Side-chain edits in an antibody Fv against HypA

The target is hydrogenase maturation factor HypA from Eubacteriales.

Target sequence: MHELSITEHLLEYCLTKAAEQNAVKIRSVRLCIGALKGIVPECIQTYLDLLAEGTIAEGMQVQAKILPLKIRCKDCGRNSEISSRQLFCPHCKGLHLQILSGKEFYIDSLEVDIDGNQSLTSDHGME

Starting Fv, with VH and VL each numbered sequentially: VH: QVQLVESGPGLVQPSQSLSITCTVSGFPLDTYSVHWVRQSPGKGLEWLGVIDGDGDTDYNAAFISRLSITKDNSKSQVFFKMNSLQPNDTAVYYCDRENIYMHALLYWGQGTLVTVSA VL: DVLMTQSPLSLPVSLGDQASISCRSSQTLLDDFGHNLLEWYLQKPGQSPKLLIYKARFRAYGVPDRFSGSGSGTDFTLKISRVEAEDLGVYYCFQSLQYPNTFGGGTKLEIK

This is the structural model for those sequences.
Amino acid sequence: MHELSITEHLLEYCLTKAAEQNAVKIRSVRLCIGALKGIVPECIQTYLDLLAEGTIAEGMQVQAKILPLKIRCKDCGRNSEISSRQLFCPHCKGLHLQILSGKEFYIDSLEVDIDGNQSLTSDHGME
Amino acid sequence: QVQLVESGPGLVQPSQSLSITCTVSGFPLDTYSVHWVRQSPGKGLEWLGVIDGDGDTDYNAAFISRLSITKDNSKSQVFFKMNSLQPNDTAVYYCDRENIYMHALLYWGQGTLVTVSA
Amino acid sequence: DVLMTQSPLSLPVSLGDQASISCRSSQTLLDDFGHNLLEWYLQKPGQSPKLLIYKARFRAYGVPDRFSGSGSGTDFTLKISRVEAEDLGVYYCFQSLQYPNTFGGGTKLEIK
């Protein structure tokens, strides 16, 4: 499954980063996911709950932020936020679009415990 | 909560068959592999075999001629049968659940002692 | 079959000492994804073995950070930075790369 493979790589990345910091627990991960990726955050959480069993990531919460699809129309020059199902300029109906955002997938931050102390690590890793 | 509990006969006469039932809870047998391991003073820990979620088995070659592992997913039970027991088969027998990500044996039963009389 | 050789067989220590246990495999434990499929277990008297380390270097949840695993390929080490009374027992290495899975012979950690 697409989300299963992504979640396994996510888990491995989180475990590796936590081990580098000698963490005893991973509490949560904040993901930024572009609207064009078609990734379902709830599926990531479901697969993570399965895969993380027995690791320091057991019970780790996924906090997903969907980043909007933003375009610049090459026909009229206007910037717009649009639906991934309606790929045209809402102002002029032009089809020549520059993608400004919506293709992202990255970890924004990782919340870990080190010796019972909570720590937040900001990272734009994975991908 | 994941738990595995072995139930066996305790004492077995030489040349007889051993049957052990592993009753599991907290996970579905159609997803997880269950392994069998024994521990004896002479040979330490020995891996005996595995049954996967689909019901496929792999056996240690030293035991394959006399070992059968089966299961009933709806009863949450795995069945271990070994024929032609001898005194050197005296051991504590464990069933163990494999962890999907680790491939390690994360959860162990308490074990059941099987004594084959001399 | 993959032969797993542990040393030493017995490791007497004083509380607070560092302890180091070696495990060697007869062939590489590296899988196709770059992971060493080597585990460490502790068995305390009257108990089932308990997982400490998986994939050679990752601690299972709840395992104290005084335990660390290292090594790659065929040569692996478990270290305990400051031995506590609760760490006493028999340590086993285990390979999960291929069937039959195999255990080391064990190392008994005991008080001098």

All structures and effects described here are computed, and none has been confirmed by experiment.

The first candidate puts threonine in place of VL Tyr54, and is predicted to weaken binding greatly. This framework tyrosine rests against Thr55 in a target loop, and with threonine the complex cannot be modelled reliably. The short side chain probably cannot span the gap that the ring fills. The starting design remains the incumbent.

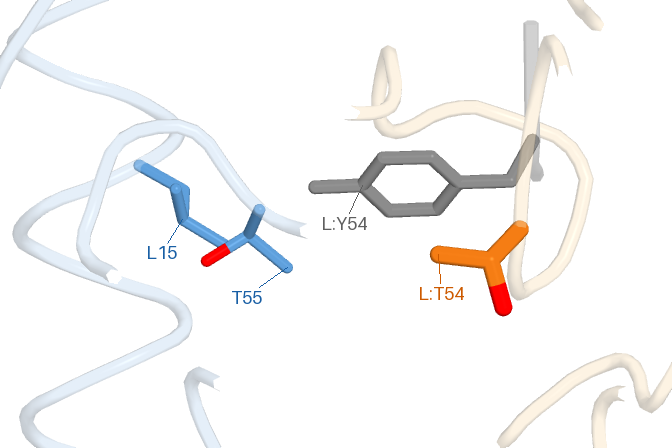
Threonine (orange) in place of VL Tyr54 (gray), with target Leu15 and Thr55 (blue). Here and below, any dashes link polar atoms that lie close in one sampled model; the discussion ignores those that don't recur across predictions.

Leucine in place of VH Tyr101, in CDR-H3, is predicted to weaken binding sharply. The tyrosine lies against the target's helical residues Glu8, Leu11, Leu15 and Leu51, while the leucine variant has no dependable placement. Being hydrophobic is apparently not enough for this leucine-rich patch, and the edit is dropped.

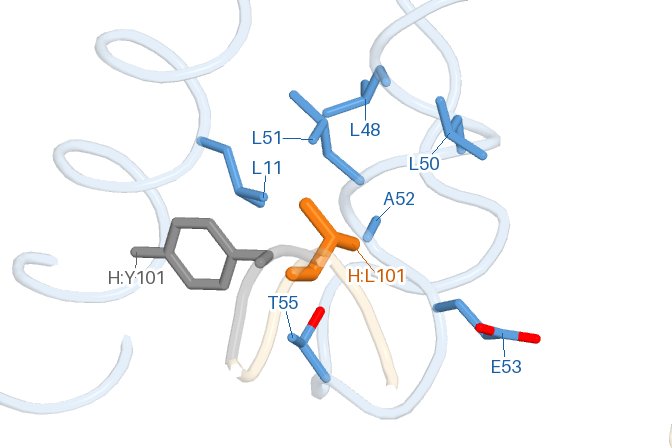
Leucine in place of VH Tyr101, overlaid on the earlier pose, with target Leu11, Leu50 and Leu51.

With serine in place of VL Arg59, in CDR-L2, predicted binding is about the same. The arginine's hydrogen bond to target Asn22 goes, and serine only grazes target Ile56. That bond seems to be worth little, perhaps because water can replace it. The incumbent keeps its arginine.

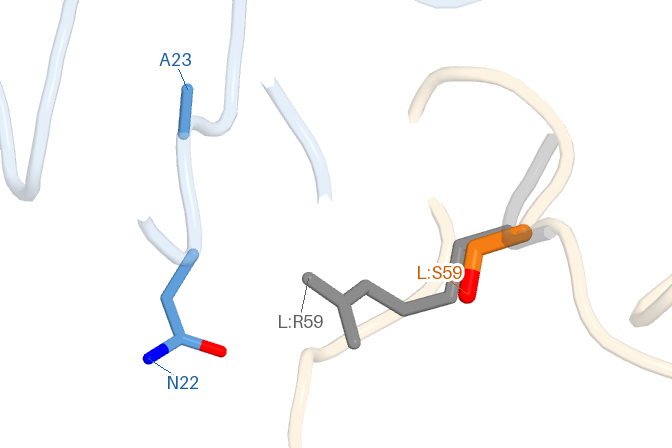
Serine in place of VL Arg59, with target Asn22 and Ala23.

Next door, leucine in place of VL Ala60 is predicted to strengthen binding. Alanine hardly reaches target Gly54, whereas leucine settles against it, and VH Tyr101 also picks up contact with target Thr55. Glycine has no side chain, so it plausibly leaves a stretch of backbone that a longer nonpolar group can cover. This candidate becomes the incumbent.

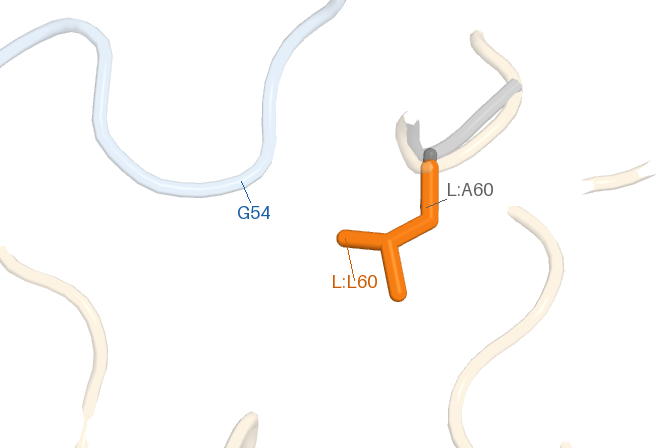
Leucine in place of VL Ala60, with target Gly54.

Arginine in place of VH Tyr101 is predicted to weaken binding by a wide margin. In the incumbent, the tyrosine touches target Glu8, Leu11, Leu15, Leu51 and Thr55 and hydrogen-bonds to Glu12. Arginine might look like a partner for the glutamates, but no trustworthy complex emerges. A flexible, charged chain is probably a poor fit among the leucines, so tyrosine stays.

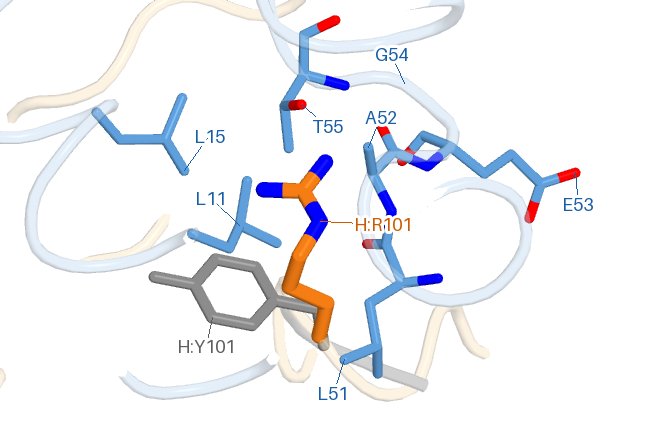
Arginine in place of VH Tyr101, overlaid on the earlier pose, with target Leu11, Leu15, Leu51 and Thr55.

Asparagine in place of VH Leu106, in CDR-H3, leaves predicted binding essentially unchanged. The leucine only brushes target Glu53 and Gly54, and asparagine makes no lasting contact. VH Tyr101 also loses its contact with target Thr55, which suggests that neither interaction carries much weight. The edit is not kept.

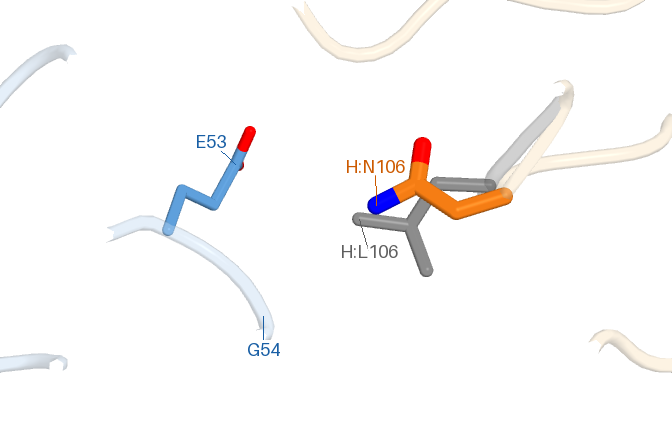
Asparagine in place of VH Leu106, with target Glu53 and Gly54.

Valine in place of VH Ile100, also in CDR-H3, is predicted to weaken binding severely. Isoleucine sits against Leu50 in a target helix, and with valine the docking becomes uncertain. The two differ by just one methylene, so this hydrophobic contact may depend on a very close fit. The incumbent stands.

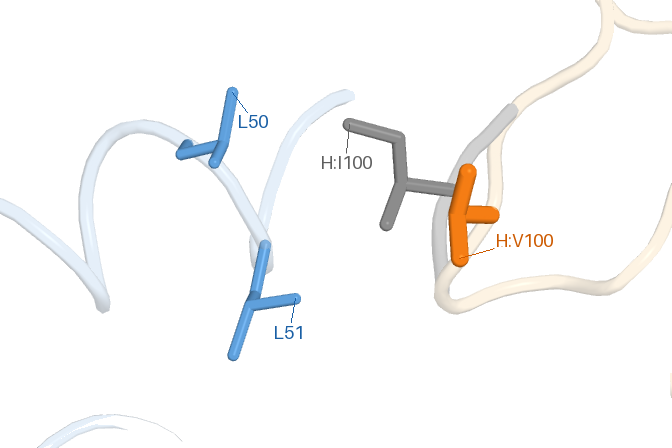
Valine in place of VH Ile100, overlaid on the earlier pose, with target Leu50 and Leu51.

Putting glycine in place of VL Arg57, in CDR-L2, is predicted to weaken binding. The arginine only skims target Thr16 and Ala19, and glycine holds no contact, although VH Tyr32 now meets target Leu50. Such light contacts do not readily explain the loss; glycine may loosen the loop that carries VL Phe58 and Tyr61. Arginine is retained.

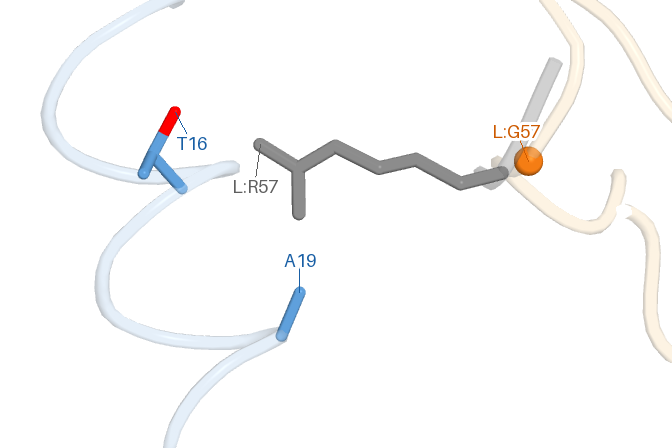
Glycine in place of VL Arg57, with target Thr16 and Ala19.

Histidine in place of VH Tyr107, at the end of CDR-H3, makes no appreciable difference to predicted binding. Tyrosine both leans on target Glu53 and hydrogen-bonds to it, while histidine keeps only the hydrogen bond. A smaller polar ring appears to serve as well, but with no gain the incumbent stays.

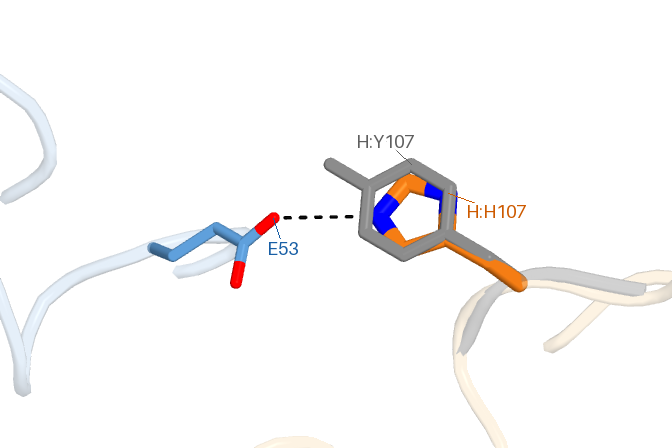
Histidine in place of VH Tyr107, with target Glu53.

Phenylalanine in place of VH Ile100 is predicted to weaken binding heavily. The isoleucine's contact with target Leu50 gives way to a complex that cannot be placed with any assurance. Since valine also fares badly, the position seems to need a particular size and shape, and extra hydrophobic bulk is no substitute. Isoleucine remains.

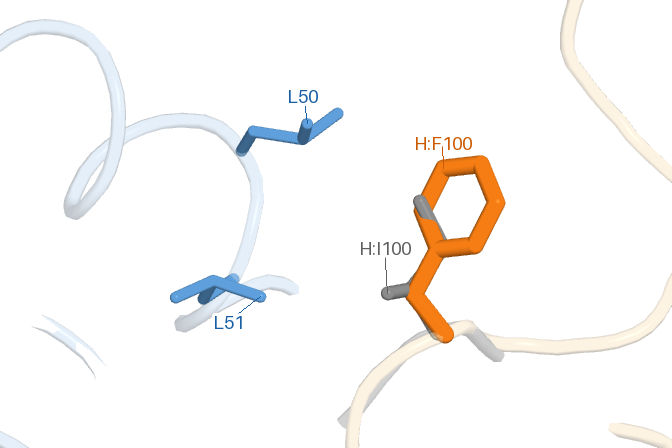
Phenylalanine in place of VH Ile100, with target Leu50 and Leu51.

Proline in place of VL Tyr61, in CDR-L2, is predicted to weaken binding drastically. The tyrosine lies against target Lys25 and Ile56, and its backbone hydrogen-bonds to the backbone of Gly54. The proline variant yields no reliable arrangement. Proline removes the aromatic ring, lacks a backbone NH and constrains the loop, and any of these could be responsible. The edit is discarded.

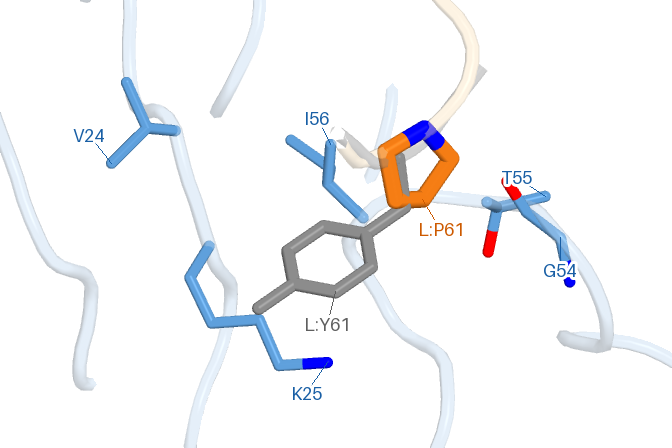
Proline in place of VL Tyr61, overlaid on the earlier pose, with target Lys25, Gly54 and Ile56.

Glutamine in place of VH Asn99, in CDR-H3, is predicted to strengthen binding. Asparagine hydrogen-bonds to the backbone of target Glu53, and glutamine reaches the backbones of both Leu51 and Glu53. VH Ile100 also gains contact with target Leu51, while VH Tyr101 loses Thr55. The extra methylene probably lets the amide bridge the spot where the target's helix turns into a loop. This is the new incumbent, with VL Leu60 carried along.

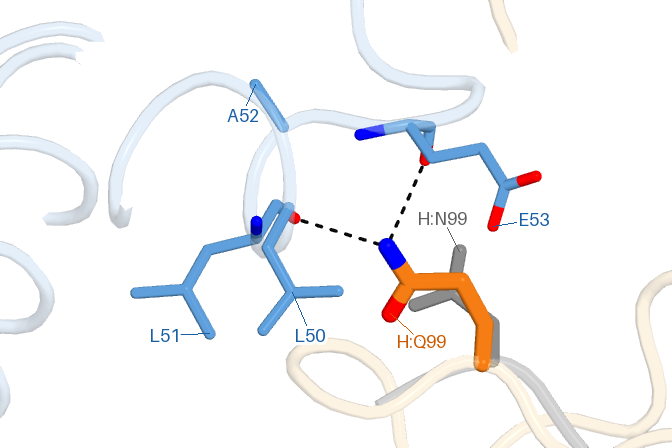
Glutamine in place of VH Asn99, with target Leu50, Leu51, Ala52 and Glu53.

With leucine in place of VL Tyr54, the edit is predicted to weaken binding greatly. Tyrosine rests on target Thr55, but the leucine variant, like the threonine one, has no well-defined position on the target. A small polar and a larger nonpolar replacement both fare badly, which points to a need for tyrosine's reach, flat ring or hydroxyl. Tyrosine is kept.

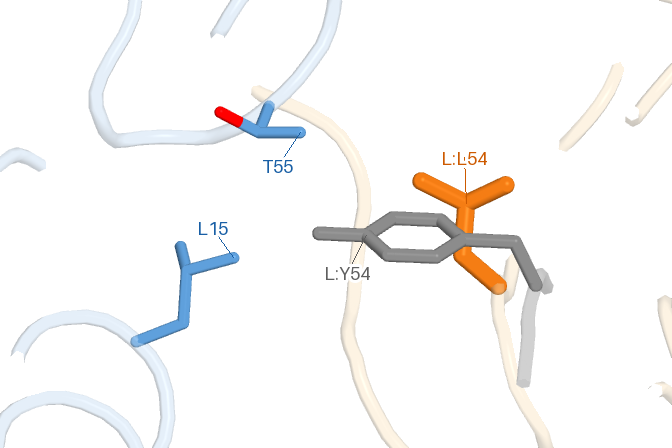
Leucine in place of VL Tyr54, with target Leu15 and Thr55.

Phenylalanine in place of VL Leu60 is predicted to weaken binding. Both residues lie against target Gly54, and VL Tyr61 even gains packing there, so the contacts alone do not account for the decline. With leucine ahead of both alanine and phenylalanine, a medium-sized aliphatic side chain seems to fit best, and leucine stays.

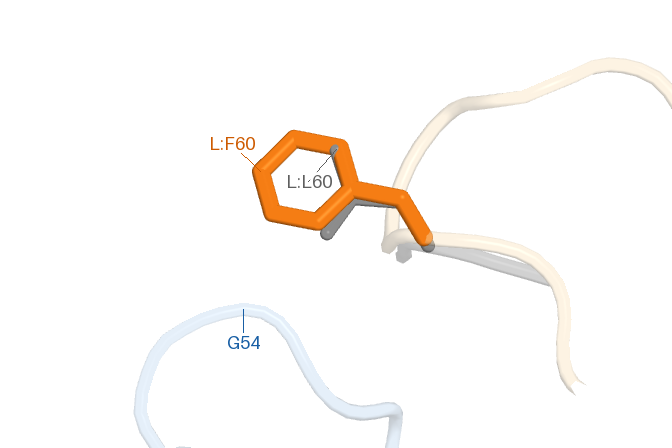
Phenylalanine in place of VL Leu60, with target Gly54.

Tyrosine in place of VL Phe33, in CDR-L1, is predicted to strengthen binding. Neither residue makes a persistent contact with the target. Elsewhere, VL Phe58 regains the contact with target Ala19 that it had in the starting design. The added hydroxyl may act indirectly on the light-chain loops, though the contacts do not establish how. This candidate takes over as the incumbent.

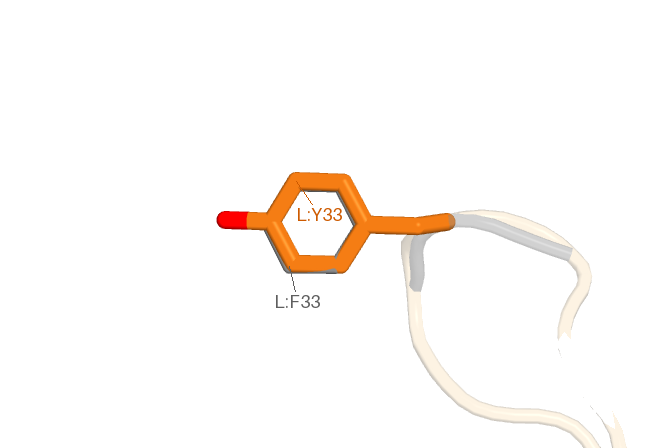
Tyrosine in place of VL Phe33, with no target residue close enough to be drawn.

Phenylalanine in place of VH Tyr101 is predicted to leave binding about where it is. The ring still lies against target Leu11, Glu12, Leu15 and Leu51, but the Glu8 contact and the hydrogen bond to Glu12 disappear. VL Arg57 gains a hydrogen bond to target Thr16, which may offset some of that. Set beside the leucine and arginine results, this suggests that the aromatic ring matters much more than the hydroxyl. The incumbent keeps tyrosine.

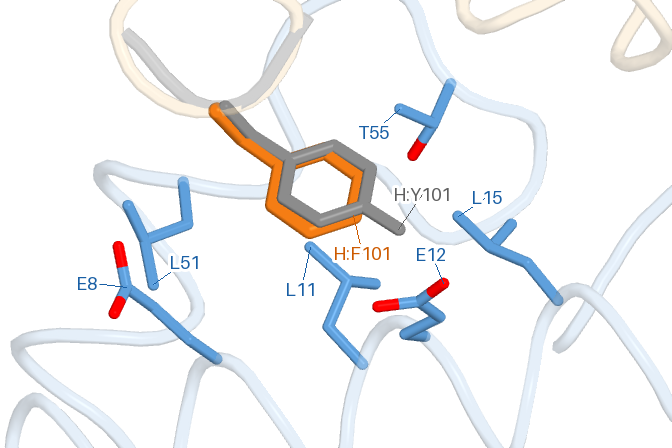
Phenylalanine in place of VH Tyr101, with target Glu8, Leu11, Glu12, Leu15 and Leu51.

The best design overall carries leucine in place of VL Ala60, glutamine in place of VH Asn99 and tyrosine in place of VL Phe33. Together these edits are predicted to strengthen binding greatly over the start, and the interface is modelled with confidence.

Final sequence: VH: QVQLVESGPGLVQPSQSLSITCTVSGFPLDTYSVHWVRQSPGKGLEWLGVIDGDGDTDYNAAFISRLSITKDNSKSQVFFKMNSLQPNDTAVYYCDREQIYMHALLYWGQGTLVTVSA VL: DVLMTQSPLSLPVSLGDQASISCRSSQTLLDDYGHNLLEWYLQKPGQSPKLLIYKARFRLYGVPDRFSGSGSGTDFTLKISRVEAEDLGVYYCFQSLQYPNTFGGGTKLEIK

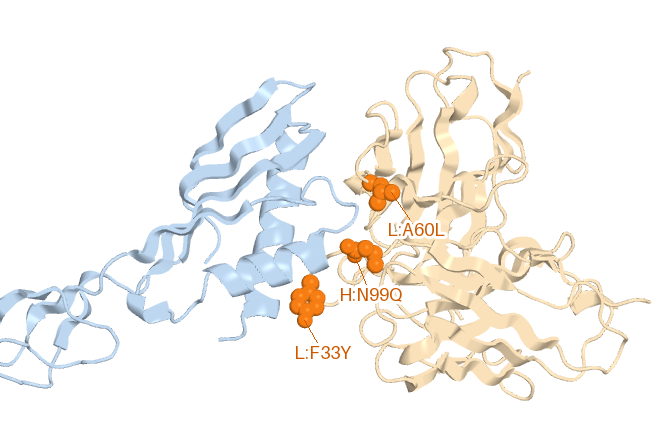
The whole final complex, with the target pale blue, the binder pale orange and the side chains that differ from the start as orange spheres.

For this target, the predictions favor an aromatic ring at VH 101 against the helical Leu11, Leu15 and Leu51, with isoleucine at VH 100 against Leu50 and Leu51. Around the adjoining target loop, they favor glutamine at VH 99 to reach the backbone of Leu51 and Glu53, tyrosine at VL 54 on Thr55, leucine at VL 60 over Gly54, and tyrosine at VL 61 with its backbone hydrogen bond intact. Tyrosine is also preferred at VL 33, apparently indirectly.

The final model also has salt bridges from VH Arg97 to target Glu53 and from VL Lys55 to target Glu12, a hydrogen bond from VL His35 to that same Glu12, and packing by VH Met102 and VL Phe58. None of these residues is edited here, so their individual importance is unknown.

VL 59, VH 106 and VH 107 each tolerate the one replacement tried. The predictions argue against leucine or arginine at VH 101, a smaller or bulkier side chain at VH 100, threonine or leucine at VL 54, phenylalanine at VL 60, and glycine at VL 57 or proline at VL 61.